The starting design was a 114-residue nanobody (VHH), modelled against a mostly helical surface of a metal-dependent transcriptional regulator from the Terrabacteria group.

Target sequence, possibly a single domain of the protein: MSKKIYESGEMYLETILRLKETQETVRFVDIVKETKKAKSTVSQALTELKTKSFLKEGPNGELLLTKKGRKVAEDIYEKHCILTEFFIKLGVDPRIAEEDSCKFEHDISEETFQAIKKALEKGEPL

Starting nanobody: QVQLVESGGGLVQAEGSLRLSCLVSGDYGGLNVMGWYRQAPGKQREFVARIITTTDANYADSVRGRFTISKDNSKKTLYLQMGSLQPEDTAVYYCRLFNGGIYWGQGTQVTVSS

The predicted pose of the binder on its target:
């Protein structure tokens, strides 16, 4: 059985990571609020992530990323942020840039991503 | 309204060290990529380092191994520990926050004498 997850699972892991950057504890209700998905949809997704060892539940219902889950979340979050900045530097409206980043962050090849990241670090306009 | 205030710049001898701080105030929730940029006289502002999470940071080649970026989320403070400083590190250092928008501090001068 594959332990890989789909794009929607990556979204939930990223959401947990992002919320942990600004709050001490992340619980089921925080995920429902942030994603605006139905409670049943969120519950099913989080259960699957726990079953596949990307996520675990700690004291008082706290959602905790495993090492595997955190790696996936960090990879997606970095791509989201870097791609959004890149699109803005190309002249794309910030709201559209973030929306388009969400479309690309799960599928962009590592080679292309690293090239974009290098371009931003050198401060070269496109 | 987000505001960034740098501190810790100054005059230092070559091979010396400095620690820059950037205090973030205001409500900036959500995505937060913080970093340091620098601008020497007559040059473009250039990337120095960014931190995405407390364990995920990137560095420009020219500073890798000498500078360390870190952040303390509870104090809303970004740090840049600069070691083995050389005259070519002389610049105004800017704190930057990316959170859907781009926010800059006013900068702090670092001067490295030979």

Every structure and binding effect described here was predicted by computation, not measured. Numbering is sequential along each chain rather than by an antibody scheme, and residues belong to the nanobody unless labelled as the target's.

In CDR1, L31 lay against target Y77 and H80, and V33 against target C81. In CDR2, R50 met target I82 and formed a salt bridge with target E121, while I52 and T53 leaned on target Y77. T55 hydrogen-bonded to target E74, and D56 sat near target E78. From CDR3, F98 covered target C81, T84, E85 and I88, and R96 paired with target E85. In the framework, F47 rested on target E121, and K71 and N73 engaged target E21.

The first mutant, G29S+G30L+I102V, ranked far worse than the start. Both CDR1 glycines had grazed target T22, and I102 in CDR3 had no steady partner. The mutant could not be placed reliably on the target. A bulky leucine at position 30 may have restricted the loop, but its effect was not isolated.

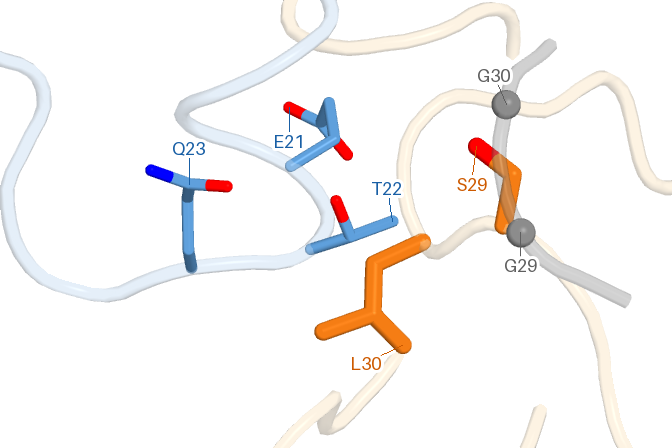
G30L and G29S laid onto the starting pose near target E21, T22 and Q23, with old side chains gray, new ones orange and target residues blue. Each close-up shows one of several predicted models, with close polar atoms joined by dashes; only those that persist from model to model count as bonds in the text.

Computed binding went down sharply with T53R+Y59N+F98Y. In CDR2, T53 had touched target Y77 and Y59 had just reached target E121, while F98 lay along the helix bearing target C81. No dependable pose emerged, so crowding by the long arginine or the added tyrosine hydroxyl remained conjecture.

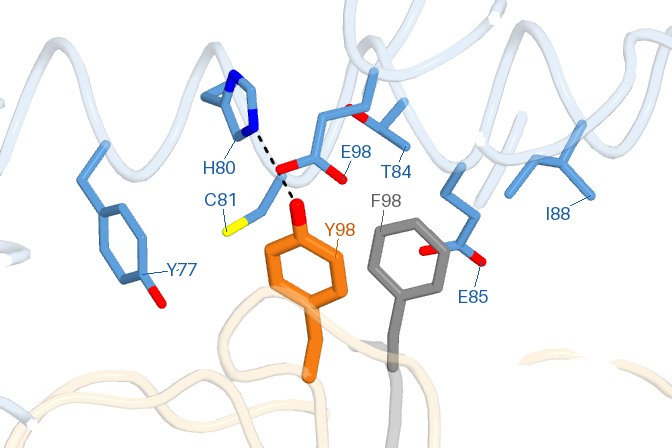
F98Y with target Y77, H80, C81, T84, E85, I88 and E98.

T54E+N99D was predicted to be strongly deleterious. T54 in CDR2 had only brushed target E21, and N99 in CDR3 had made no lasting contact. Both substitutions added negative charge, but the sparse old contacts did not explain the loss, and the mutant's placement was uncertain.

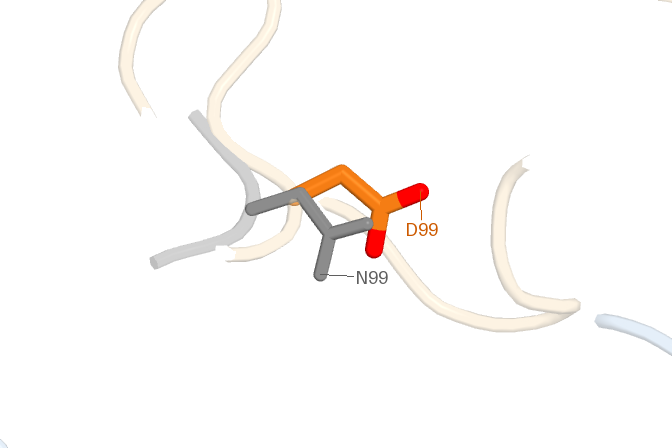
N99D laid onto the starting pose, with no target residue close enough to draw.

With L31M+I52H, predicted affinity decreased greatly. L31 had fitted against target Y77 and H80, and I52 against target Y77 and E78. The new contacts could not be established. A flexible methionine and a polar histidine may have matched this stretch of helix less well than the branched aliphatic pair.

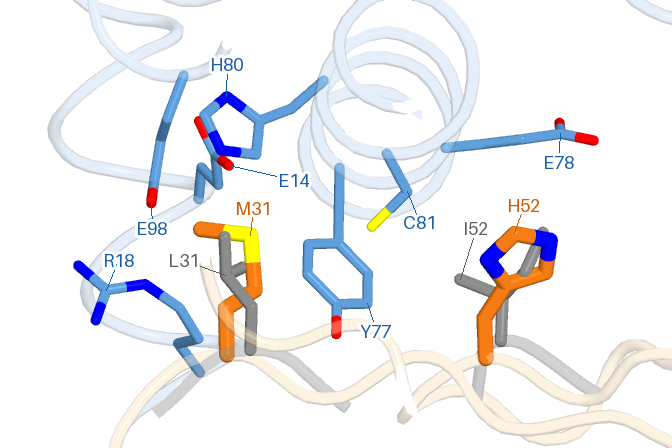
L31M and I52H with target residues including Y77, E78, H80 and C81.

The CDR3 mutant F98H+G100P ranked worse and had no well-defined binding mode. Histidine offered a smaller, more polar ring to the patch around target T84 and I88. Proline would stiffen the backbone where G100 had skimmed target I88 and P94. Either could have been responsible.

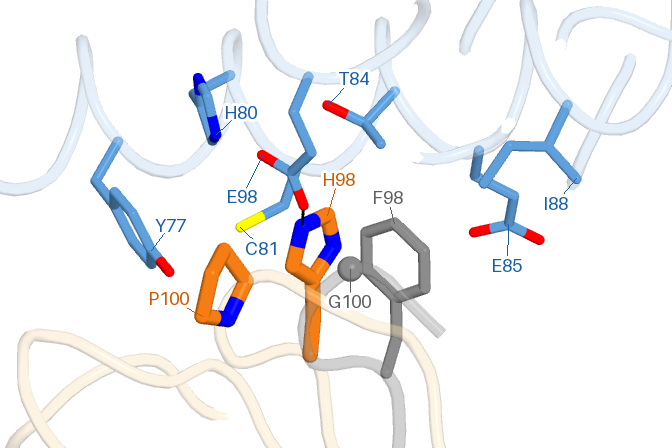
F98H and G100P with target residues including C81, T84, E85 and I88.

G29S+V33P+N58S was predicted to diminish binding severely. V33 had sat directly on target C81, whereas G29 and the CDR2 residue N58 made only glancing contacts. Proline removes a backbone hydrogen-bond donor and might have distorted CDR1, though there was no trustworthy pose to confirm this.

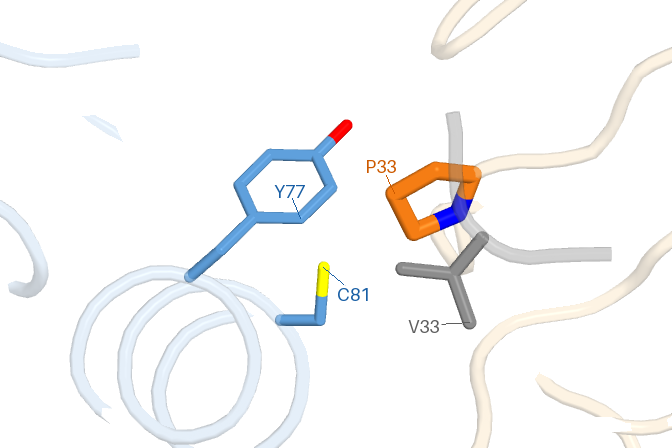
V33P beside target Y77 and C81.

Computed binding went down for N32M+T55N+G100A. T55 had hydrogen-bonded to target E74, while N32 in CDR1 lightly touched target Y77 and G100 passed close to target I88. The mutant's orientation was unresolved. Exchanging the hydroxyl at position 55 for a longer amide was one possible cost.

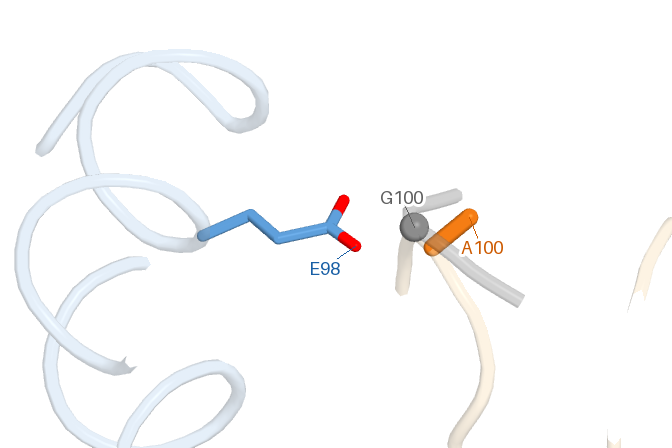
G100A with target E98.

R50Y+F98T ranked far worse, and its position on the target was unclear. Tyrosine lacked the charge with which R50 had paired with target E121, and threonine was probably too small to cover the surface under F98. The two likely losses could not be separated.

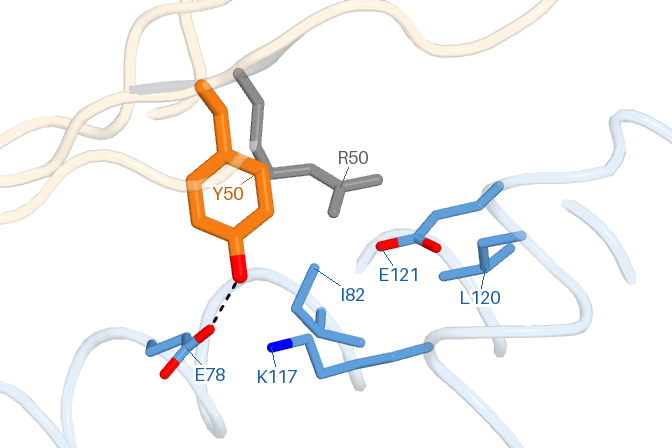
R50Y among target E78, I82, K117, L120 and E121.

I52V+F98I+G100S was predicted to be deleterious. It shortened the side chain facing target Y77 and E78, removed the ring over target T84 and I88, and replaced a CDR3 glycine. No reliable complex was obtained, but positions 52 and 98 both stayed hydrophobic, which suggested that size or loop shape mattered too.

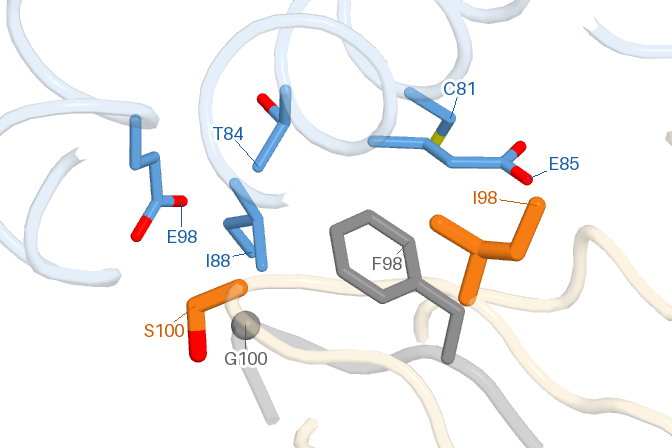
F98I and G100S with target C81, T84, E85, I88 and E98.

Predicted affinity decreased steeply for L31W+R50K+F98Q, which had no settled pose. Tryptophan added bulk where L31 had met target Y77 and H80, and glutamine made position 98 polar. Lysine kept the charge facing target E121 but lacked arginine's broad guanidinium group. Any of these might have loosened the fit.

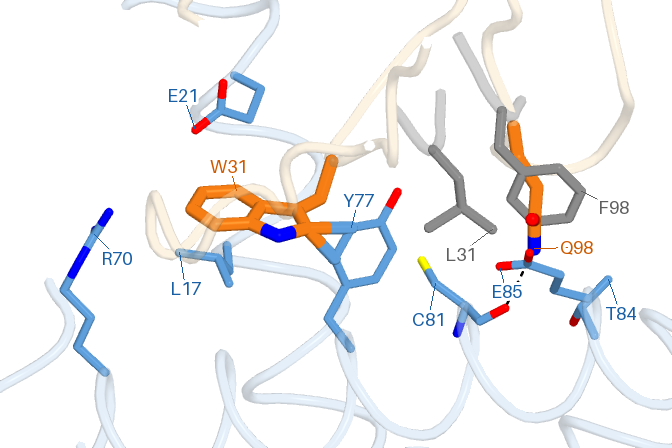
L31W and F98Q with target residues including Y77, C81, T84 and E85.

G30Y+F98M ranked worse. A large ring replaced the glycine next to target T22, and a flexible chain replaced the ring on target T84 and I88. The new geometry was uncertain. Every mutant that altered F98 had fared poorly, although each carried other substitutions as well.

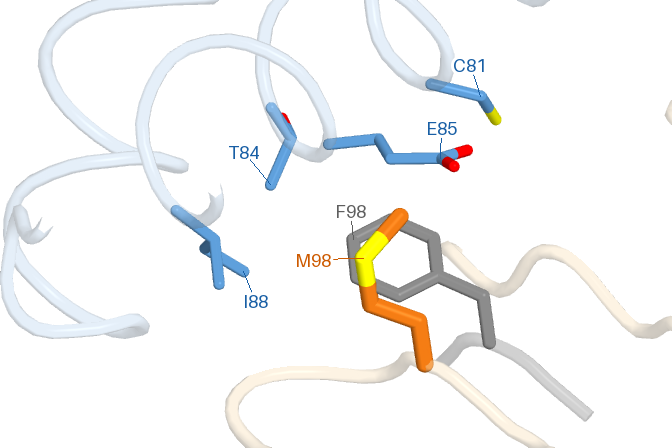
F98M with target C81, T84, E85 and I88.

For T53E+G100Y, computed binding went down by a wide margin, and no convincing pose was found. Glutamate at position 53, which had contacted target Y77, may have been repelled by nearby target E74 and E78. Tyrosine may also have been too large for the glycine's place near target I88 and P94.

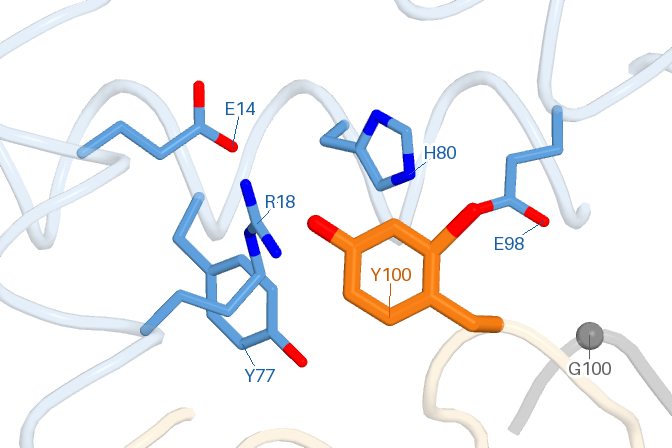
G100Y with target E14, R18, Y77, H80 and E98.

L31G+N58I was predicted to be highly deleterious. Glycine removed the side chain that had rested on target Y77 and H80, and isoleucine put a nonpolar group where N58 had bordered target E78, K117 and E121. Both were plausible penalties, though the mutant could not be positioned with confidence. The start remained the running best.

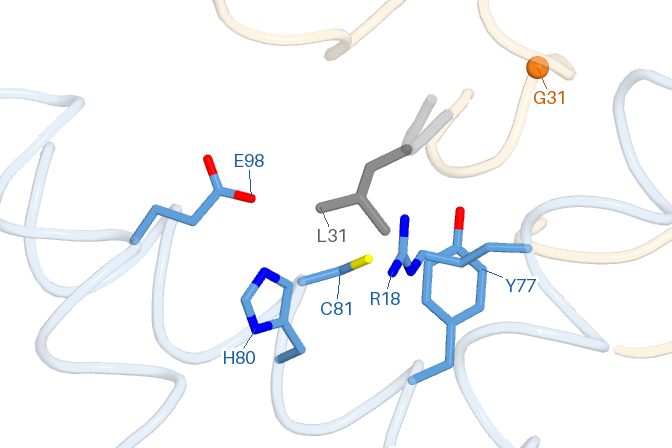
L31G laid onto the starting pose, with target R18, Y77, H80, C81 and E98.

M34L+T55S+N58S ranked far better and became the running best. S58 formed a hydrogen bond with target K117, which N58 had only grazed, and S55 kept the bond to target E74. Position 34 in CDR1 had no steady contact before or after. Elsewhere, framework Y37 and R45 settled against target P125 and I52 reached target C81, while L31 left target Y77. The smaller serines may have allowed closer seating. N58S had also been in the poorly ranked G29S+V33P+N58S, so it did not guarantee a gain.

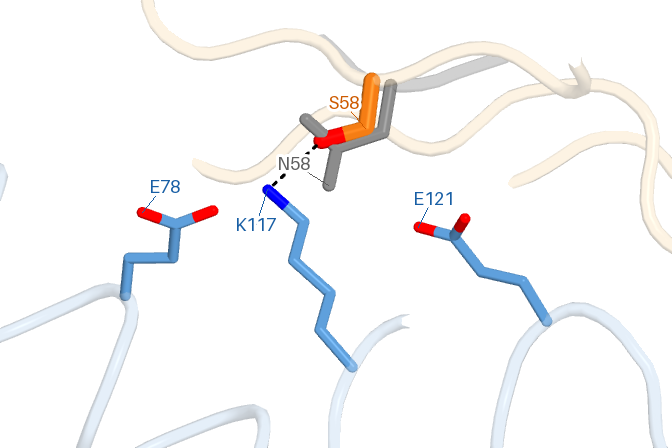
N58S with target E78, K117 and E121.

Adding D56K+I102V was predicted to boost binding, and both substitutions were carried forward. D56 had held a negative charge close to target E78. K56 instead lay along target E74 and E78 and formed salt bridges with target D75 and E78. V102 kept a contact with target L126 that I102 had by then acquired, and L31 regained target Y77. Turning repulsion into attraction was the likeliest explanation, although D56K was not tested alone.

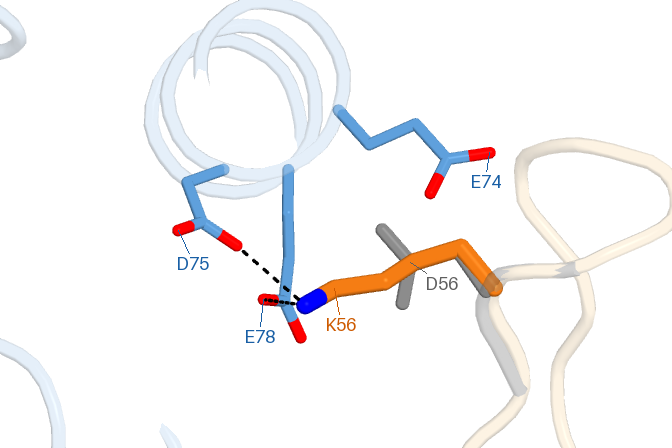
D56K with target E74, D75 and E78.

K56N+R96K+V102Y ranked worse than the running best and was dropped. Neutral N56 lost both salt bridges and scarcely reached target E74 and E78, while K96 still paired with target E85. Y102 exchanged target L126 for target E85 and K89, hydrogen-bonding to the glutamate. L31 lost target Y77, and Y37 lost target P125. The tyrosine's new contacts apparently did not offset these losses, consistent with a useful positive charge at position 56.

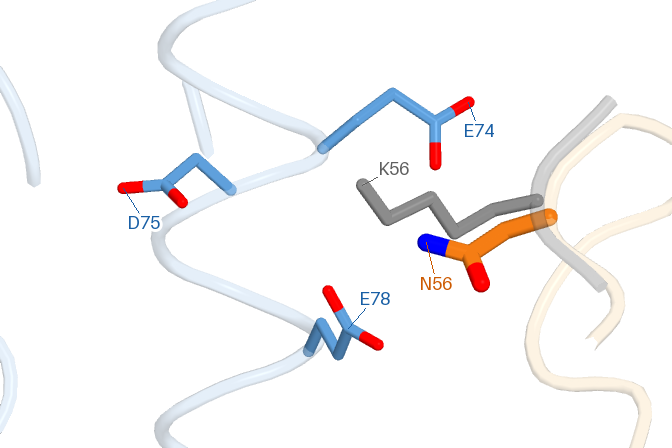
K56N with target E74, D75 and E78.

Predicted affinity decreased sharply with V33E+R96K+G100V, leaving the running best unchanged. Where V33 had made a nonpolar contact with target C81, E33 brought a carboxylate close to target E85, probably a repulsive arrangement. K96 retained its salt bridge, and V100 stayed marginal to target I88 and P94. Y37 and R45 came away from target P125, and V102 from target L126.

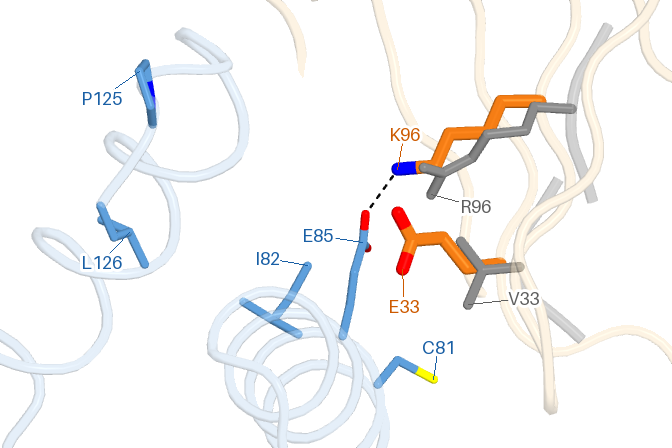
V33E and R96K with target C81, I82, E85, P125 and L126.

G29S+T54E+A57I was predicted to be beneficial and became the running best. None of these CDR1 and CDR2 positions held a steady target contact before or after, so the effect was presumably indirect. N32 gained a backbone hydrogen bond to target Y77, I52 reached target I82, and T53 met target E74. R50 no longer sat near the like charge of target K117, while L31 lost target Y77. G29S and T54E had each appeared in a much poorer mutant, where their partners or the earlier background may have been at fault.

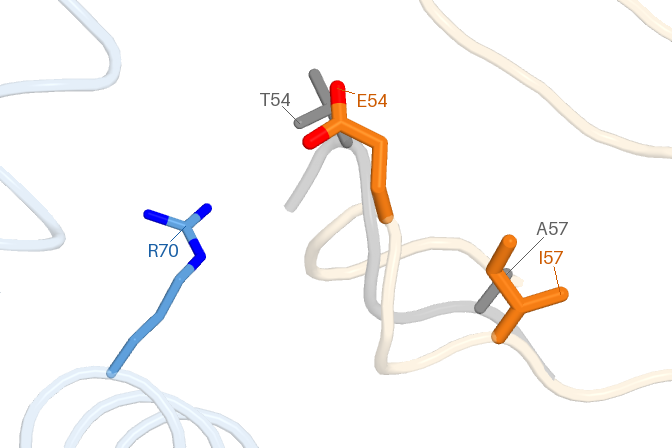
T54E and A57I with target R70.

This mutant was the best overall. It carried G29S+M34L+T54E+T55S+D56K+A57I+N58S+I102V, ranked far better than the start, and had a confidently predicted interface.

Final nanobody: QVQLVESGGGLVQAEGSLRLSCLVSGDYSGLNVLGWYRQAPGKQREFVARIITESKISYADSVRGRFTISKDNSKKTLYLQMGSLQPEDTAVYYCRLFNGGVYWGQGTQVTVSS

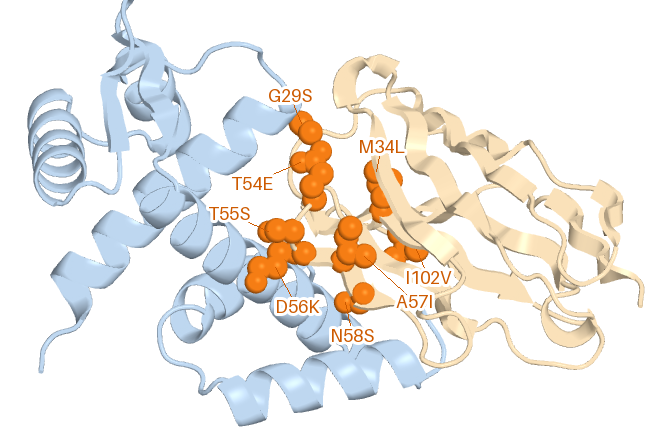
The final complex, with the target pale blue, the nanobody pale orange and the side chains that differ from the start as orange spheres.

The predictions favored a hydrophobic center over the helix running from target Y77 to I88, with branched aliphatic side chains at nanobody positions 31, 33 and 52 and phenylalanine at 98. Around it, they favored positive charges facing the target's acids: K56 for target D75 and E78, R50 for target E121, R96 for target E85, and K71 for target E21. Small hydroxyl side chains suited positions 53 and 55 beside target E74, and position 58 beside target K117. Y37, R45, V102 and W104 completed the interface against target P125 and L126.

The predictions disfavored mutants that put an acid at 33, 53 or 56, placed proline or large side chains at the loop glycines 30 and 100, or replaced L31, R50 or F98. Because the substitutions always came in groups, these preferences are inferences from combinations rather than the effects of single residues.